The target is a DinB-like domain-containing protein from bacteria, and the sequence shown may be one domain of it. The binder is a single small protein of 92 residues. Every structure and every outcome below is computed, not measured: models of the complex are predicted, then judged at the interface. Whether any of these designs binds in reality is unknown.

Target sequence: MNNQMILTLITNGKDGLVGTFNAVPDDKLNWKPLDNGRTALDLFSEAAQTTKMVAEMSQSRGETKPSRELFGQMKTEREAWTKQIALDAMQTNFAALSAAIESLSEEELSQTVTLAMGGGMTLPLAGWIMMSYRTYVSRFAQINYIQTLYGDFDSH

Starting binder: MSRADRAIEELEDIYRRLKENPDDPAAKEALYDEFDRIMASAVETFDREELREFADQFTRSPELRELLRLAFPNPDFYFFFYQYLYFHYYHH

Here is the predicted structure of the unmutated complex.
């Protein structure tokens, strides 16, 4: 596992997500496709918060670990976020994640980290870092679909 | 009844109890702790065939899929949970 390859992939994912989010008009940021649907702002804000969580895990070499309580706190926090707050958070958090990844050796990336949540879910640290990439791609896809629902069929 | 079947019945009971207590945070936390213990025991003690049968039930049961969505409010952990189960099956 190579930290530069990881950084390349997650940077590409982050840039794509930021780009598509910036294509959402202000009056559509909080638009819900259905009553129980998620908004573009909520999806992007969650990705920015996930970036911070993974950065802290990476900085601590796996000693800092998320709990279910953390996800509740994250949800409450982002309910108050504006577009600019979310964009600033992503910029700050991704810079921290990038720096953490650059500081990690292949040996550190290969060491396992176990979360009590889910009954001891275990991955190499690199695997937990790559969850950021999964987040960026999945939230990109969800925001793109929201765009089609309000009539925006352009590639972003 | 197999150990996998028993564990699935316990998880289905957790789901029903979560639905019965939607506004009680302490009750929900206790049920999530119970979910974690069942999963830890399954991963630690089940053989390869039991893990496959157990994991397959999450694909077949809408209630178990909804339980995972409730237990992992961040979708990334929900999808990782499936990968985690099949990783143990594949390398077991």
């Amino acid at each position: 596992m190579n930290n530069q390859m990881i950084l390349t992939l997650i940077t590409n994912g982050k840039d794509g997500l930021v780009g598509t989010f910036n294509a959402v008009p202000d009056d559509k940021l909080n638009w819900k496709p259905l009553d129980n649907g998620r908004t573009a702002l909520d999806l992007f804000s969650e990705a920015a918060q996930t970036t911070k969580m993974v950065a802290e895990m990476s900085q601590s070499r796996g000693e800092t670990k998320p709990s279910r309580e953390l996800f509740g706190q994250m949800k409450t926090e982002r309910e108050a976020w504006t577009k600019q707050i979310a964009l600033d958070a992503m910029q700050t958090n991704f810079a921290a994640l990038s720096a953490a990844i650059e500081s990690l050796s292949e040996e550190e990336l290969s060491q396992t980290v176990t979360l009590a949540m889910g009954g001891g879910m275990t991955l190499p640290l690199a695997g937990w870092i790559m969850m950021s990439y999964r987040t960026y791609v999945s939230r990109f896809a969800q925001i793109n679909y929201i765009q089609t629902l309000y009539g925006d069929f352009d590639s972003h | 009844m197999s150990r996998a079947d028993r564990a699935i019945e316990e998880l289905e009971d957790i789901y029903r109890r979560l639905k019965e207590n939607p506004d009680d945070p302490a009750a929900k936390e206790a049920l999530y702790d119970e979910f974690d213990r069942i999963m830890a025991s399954a991963v630690e003690t089940f053989d390869r065939e039991e893990l496959r049968e157990f994991a397959d039930q999450f694909t077949r049961s809408p209630e178990l899929r909804e339980l995972l969505r409730l237990a992992f409010p961040n979708p990334d952990f929900y999808f990782f949970f499936y990968q985690y189960l099949y990783f143990h099956y594949y390398h077991h």

The target site combines three kinds of surface. A nonpolar patch includes M53, P66, F71, L115, M117, M121, W128 and M131. Around it are the positive side chains of R68, R134 and R139. Between strands runs a glycine loop, G118 to G120, which offers mostly backbone. In the starting model, the binder's F77 covers much of the nonpolar patch, with F72 and F80 beside it. The binder's D36 forms a salt bridge with R68, and D76 forms one with R139. Binder residue Y84 hydrogen-bonds to the loop backbone.

The first variant is P75A+F81K, both on the binder's helix 5. P75 lightly touches the target's R38, E46 and R139; F81 lightly touches G118 and M121. The calculation calls it level with the parent sequence, which stays as it was. K81 now hydrogen-bonds to the backbone of G118 and G120, but Y84 loses its own bond to G120. That trade may be why little changes.

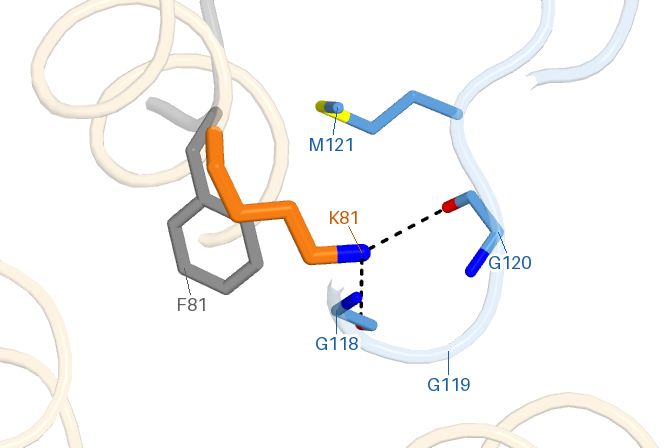
Close-up of F81K, with the old side chain in gray, the new one in orange and the target's G118, G119, G120 and M121 in blue. The close-ups each come from a single predicted structure, whose polar contacts are dashed; some don't hold up in repeat predictions, and the text doesn't count them.

Next comes D36M+A40P+F80L. In the parent, D36 pairs with R68 and hydrogen-bonds to the backbone of G118, A40 sits against G119, and F80 covers M121, L123 and W128. This variant is predicted to bind far worse and is dropped. The model no longer places the binder reliably, so there are no new contacts to read. Methionine cannot replace the negative charge facing R68, a likely part of the loss, though three mutations share it.

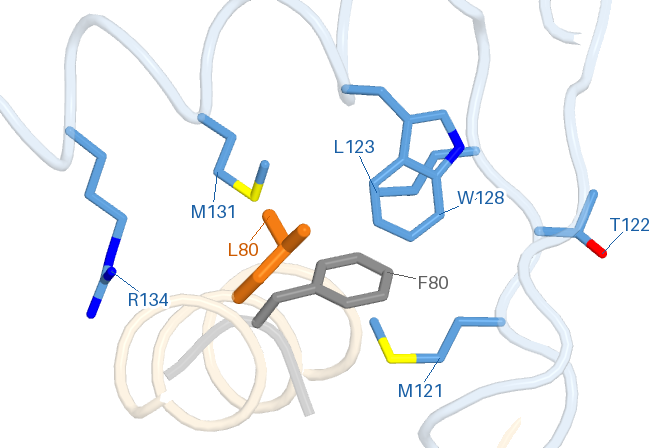
Close-up of F80L near the target's M121, T122, L123, W128, M131 and R134.

L51F+F79E+Q83D follows. L51 has no steady target contact, F79 only grazes R134, and Q83 hydrogen-bonds to R134. The variant comes out plainly ahead in the prediction, and all three mutations carry forward into a new parent sequence. D83 now forms a salt bridge with R134, E79 still only grazes it, and F51 touches nothing on the target. Acidic side chains probably suit this positive spot better, but no variant separates the three mutations.

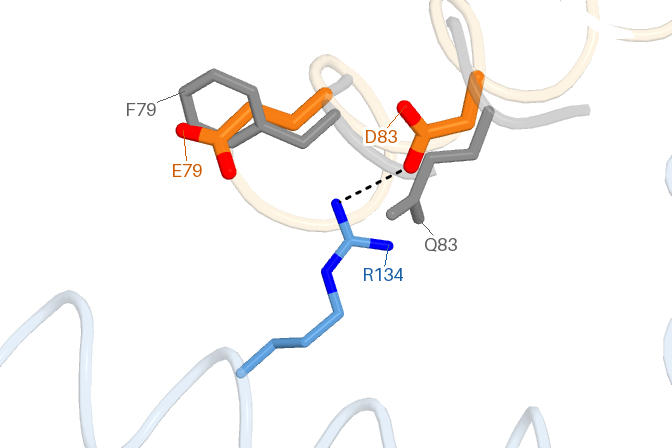
Close-up of Q83D and F79E beside the target's R134.

On this parent, D36A+F72H+E79L changes three places. D36 holds R68 as before, F72 lies against M117, G118 and M121, and E79 is at the edge of R134. The modelled interface deteriorates severely, and the parent stands. No dependable placement survives to show what the new side chains do. Losing the acid opposite R68 is again a plausible contributor, alongside two other changes.

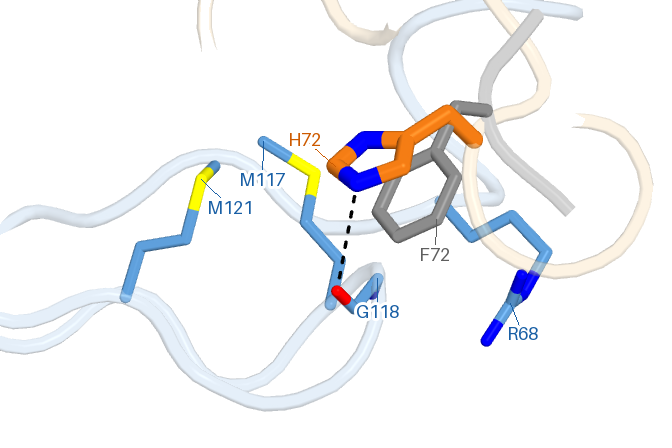
Close-up of F72H near the target's R68, M117, G118 and M121.

F35T+F72Y+P75Y leaves D36 alone. F35 has slight contact with R68 and G118, F72 keeps its place on M117, G118 and M121, and P75 rests on E46. The variant is strongly disfavored by the calculation, and the parent is kept. Once more the binder's position is not predicted with confidence. Tyrosine differs from phenylalanine only by a hydroxyl, which may be unwelcome between two methionines, but F35T and P75Y could matter as much.

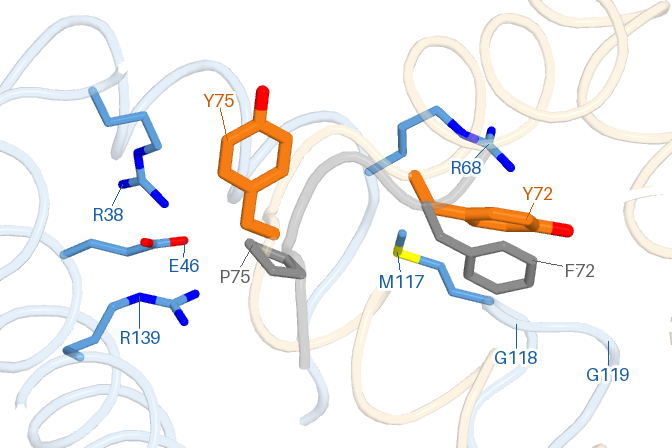
Close-up of F72Y and P75Y, with the target's R38, E46, R68, M117, G118, G119 and R139.

The next variant, F35Q+D36L+F72E, touches three neighbors of the same region: F35 with its light contact to R68 and G118, D36 with its salt bridge to R68, and F72 on the methionines. It is expected to hurt binding badly, and nothing carries forward. The model again fails to settle on a binding arrangement. One likely reason is that the charges are misplaced, with an acid removed from R68 and another put against nonpolar M117 and M121.

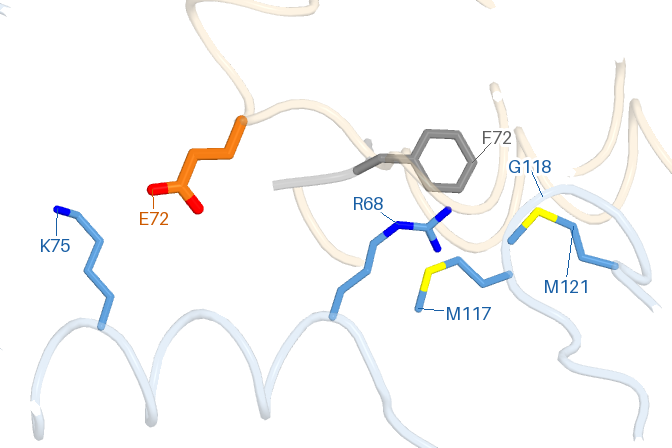
Close-up of F72E, the variant laid onto the earlier design's pose, near the target's R68, K75, M117, G118 and M121.

F35H+N74L+D76L moves toward the other end of the interface. F35 grazes R68 and G118, N74 lies on F71, and D76 hydrogen-bonds to T135 and forms a salt bridge with R139. The variant falls far behind in the prediction, so the parent remains. Here the model does hold a readable pose: H35 rests on G118, L74 stays on F71, and L76 shifts to T50 and F71. E79 picks up a salt bridge with R139, while Y84 loses its hydrogen bond to the G119 backbone. Leucine at 76 gives up a charged and polar role, which probably costs more than its new nonpolar contacts return.

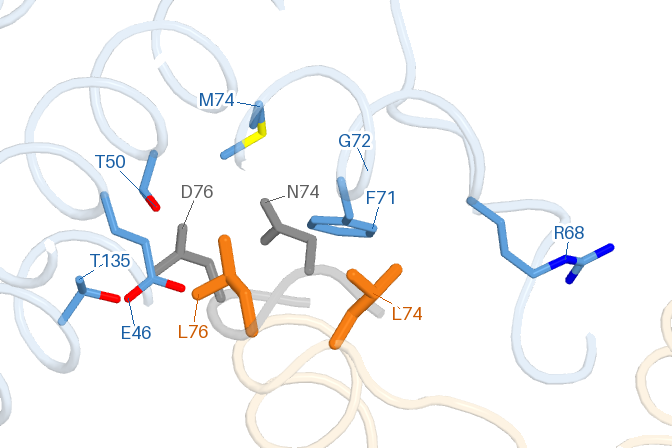
Close-up of D76L and N74L, the old binder laid onto the new pose, with the target's E46, T50, R68, F71, G72, M74 and T135.

D36L+A40Y+A71Y returns to the R68 side. D36 makes its salt bridge there, A40 sits on G119, and A71 hydrogen-bonds to R68 through its own backbone. The calculation disfavors this variant heavily, and the parent is unchanged. No trustworthy interface is left to describe. Two large rings replace two small alanines while the acid disappears, so crowding and lost charge are both possible causes.

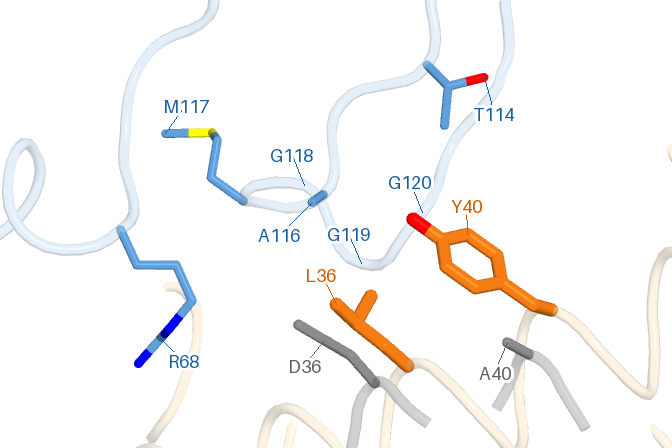
Close-up of D36L and A40Y, with the target's R68, T114, A116, M117, G118, G119 and G120.

In Y32L+A40H+Y84E, Y32 covers R68 and A40 touches G119, while Y84 hydrogen-bonds to the backbone of G119 and lies on G120 and M121. The variant is predicted to bind worse, though without the collapse seen before, and the parent stays. L32 still covers R68, and H40 even gains a hydrogen bond to the G119 backbone. E84, however, has no steady target contact. Losing the tyrosine's combined polar and aromatic contact is the likeliest visible cost.

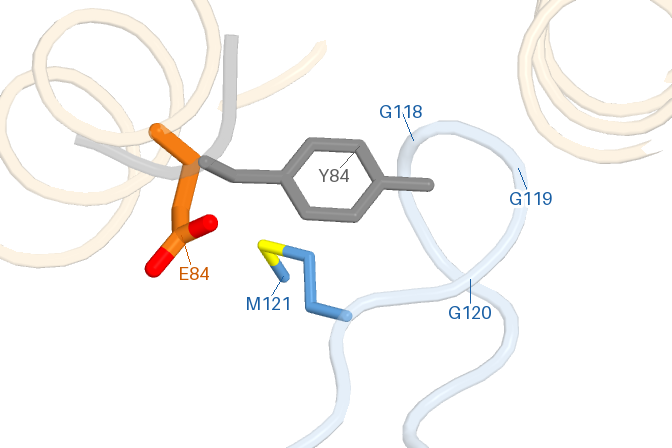
Close-up of Y84E near the target's G118, G119, G120 and M121.

F35Y+F77I+Y84E also changes 84, now with F35 at the edge of R68 and G118, and with F77, which covers M53, P66, F71, L115, W128 and M131. The modelled interface comes out far worse, and the parent is retained. Y35 settles on G118 and E84 again touches nothing steadily. I77 has only slight contact with F71, L115, M121 and W128. Isoleucine is smaller than phenylalanine and lacks its ring, so it probably fills this nonpolar patch poorly.

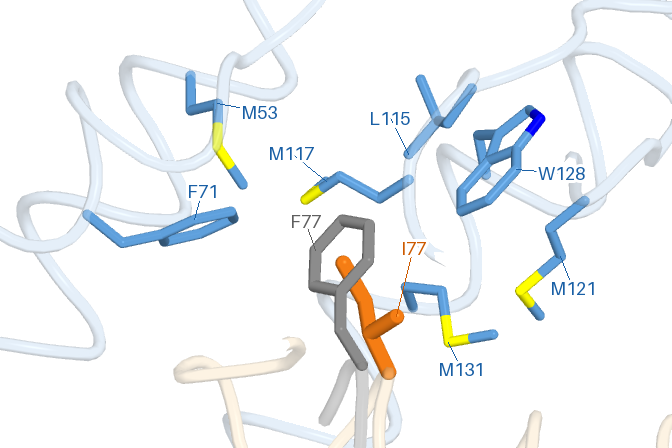
Close-up of F77I, with the target's M53, F71, L115, M117, M121, W128 and M131.

Y32L returns in Y32L+A55I. Y32 covers R68, and A55 has no steady contact with the target. This variant comes out behind in the prediction, by a plain margin, so neither mutation is kept. L32 still covers R68, I55 still touches nothing, and F77 adds contact with M117. Y84 moves its backbone-directed hydrogen bond from G119 to T122. These contacts don't explain the loss.

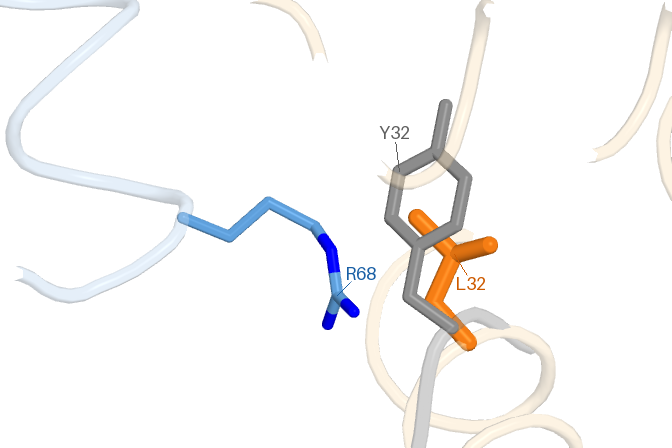
Close-up of Y32L beside the target's R68.

With N74D+F77Y, the changes fall on N74, which lies on F71, and on F77, the broad nonpolar contact. The variant is predicted to bind worse, and the parent holds. D74 stays on F71 but brings its negative charge close to the target's E46, which should be unfavorable. Y77 hydrogen-bonds to the backbone of M117 and touches M121, yet loses M53, P66, F71 and M131. The two effects cannot be separated here.

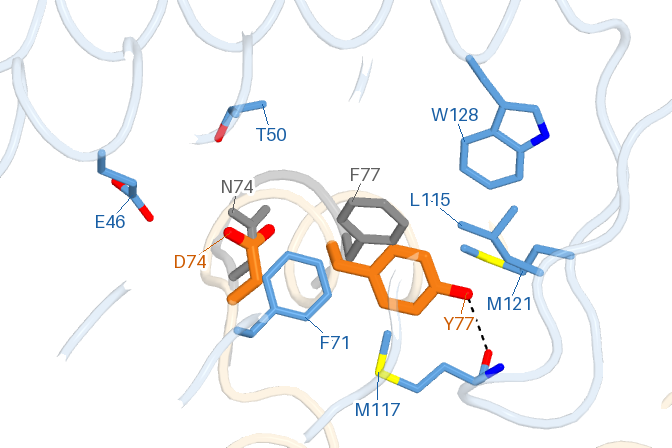
Close-up of F77Y and N74D, with the target's E46, T50, F71, L115, M117, M121 and W128.

Y32L+F80A pairs the leucine, at the position where Y32 covers R68, with a cut to alanine at F80, which touches M121, L123, W128 and M131. The calculation favors this variant by a large margin, and both mutations carry forward into a new parent sequence. L32 keeps its contact with R68, while A80 keeps only W128. D76 gains a hydrogen bond to T50, and D36 adds contact with G118; Y84 loses its bond to the G119 backbone. Contacts both come and go, so they don't account for so large a gain. Y32L also appears in two losing variants, which means its own effect stays open.

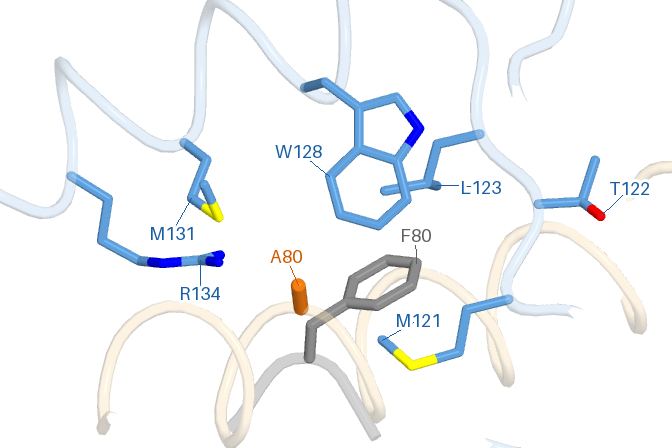
Close-up of F80A, with the target's M121, T122, L123, W128, M131 and R134.

L32A+D36Q tests the new parent at R68. L32 covers that arginine, and D36 forms the salt bridge with it while hydrogen-bonding to the G118 backbone. The variant is expected to bind far worse, and the parent is kept. A32 only brushes R68, and Q36 moves to G119. A71's backbone hydrogen bond to R68 is gone too, as are the loop contacts of M39 and A40. Glutamine is polar but uncharged, so it cannot rebuild the salt bridge, a likely share of the damage.

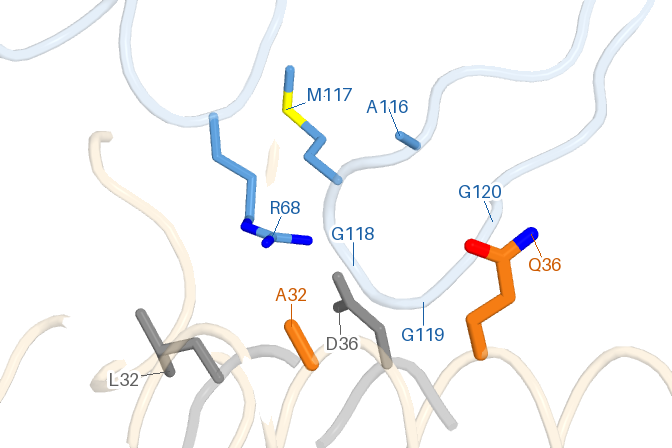
Close-up of D36Q and L32A, with the target's R68, A116, M117, G118, G119 and G120.

F54L+F77Y alters F54, which has no steady target contact, and F77, which now covers M53, P66, F71, L115, M117, W128 and M131. The modelled interface deteriorates greatly, and the parent remains. Y77 keeps most of these neighbors but loses L115. N74 trades its contact with F71 for a hydrogen bond to E46, and P75 leaves E46. A hydroxyl placed among nonpolar side chains is a reasonable suspect, though F54L may also contribute from within the binder.

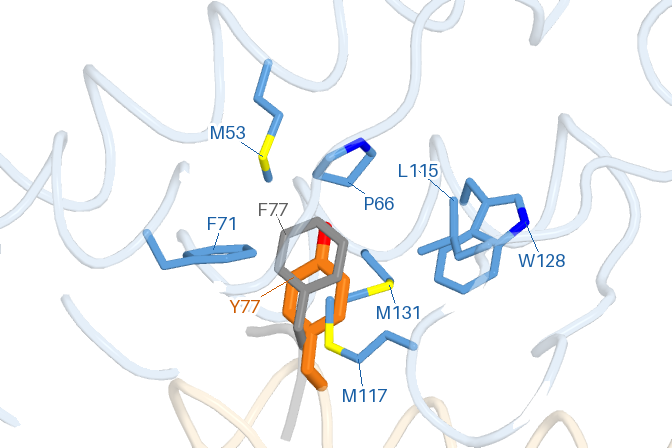
Close-up of F77Y, with the target's M53, P66, F71, L115, M117, W128 and M131.

The parent sequence at this point is the overall best. It differs from the start by Y32L, L51F, F79E, F80A and Q83D, and is predicted to bind far better than the start.

Final binder: MSRADRAIEELEDIYRRLKENPDDPAAKEALLDEFDRIMASAVETFDREEFREFADQFTRSPELRELLRLAFPNPDFYEAFYDYLYFHYYHH

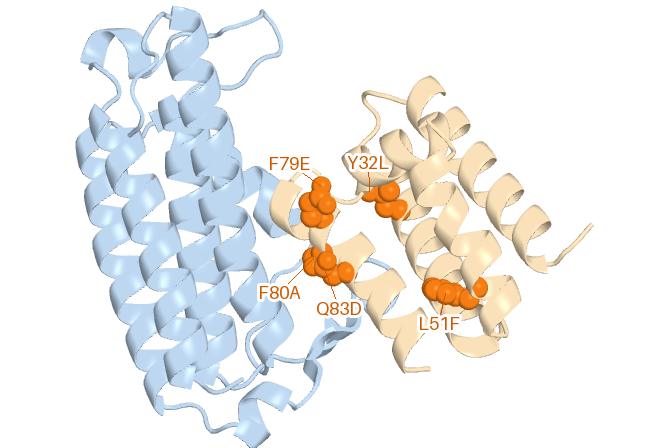
The whole final complex, with the target in pale blue, the binder in pale orange and the side chains that differ from the start as orange spheres.

What the predictions favor at this target is a nonpolar center held between acidic contacts. At the center, binder position 77 wants phenylalanine: isoleucine and tyrosine both appear only in losing variants, always with other mutations. Position 72 also seems to want a plain aromatic ring against M117 and M121, since histidine, tyrosine and glutamate all sit in variants that fail badly, again in company.

Around that center, acids answer the target's arginines. D36 faces R68, and every variant that replaces it, whether with methionine, alanine, leucine or glutamine, falls far behind, though never as a single change. D76 faces R139 and D83 faces R134; each looks worth keeping, on thinner evidence. An added acid near E46 is best avoided, as N74D suggests.

Along the glycine loop, Y84 offers both a ring and a hydrogen bond, and glutamate there loses contact in both variants that try it. A small alanine at 40 is the safe choice, since proline, tyrosine and histidine appear only in losing combinations. Position 81 looks more tolerant, as lysine there, tried with P75A, changes little.

Leucine at 32 and alanine at 80 are favored together. How much each contributes remains unsettled, and testing them singly would be the clearest way to learn more.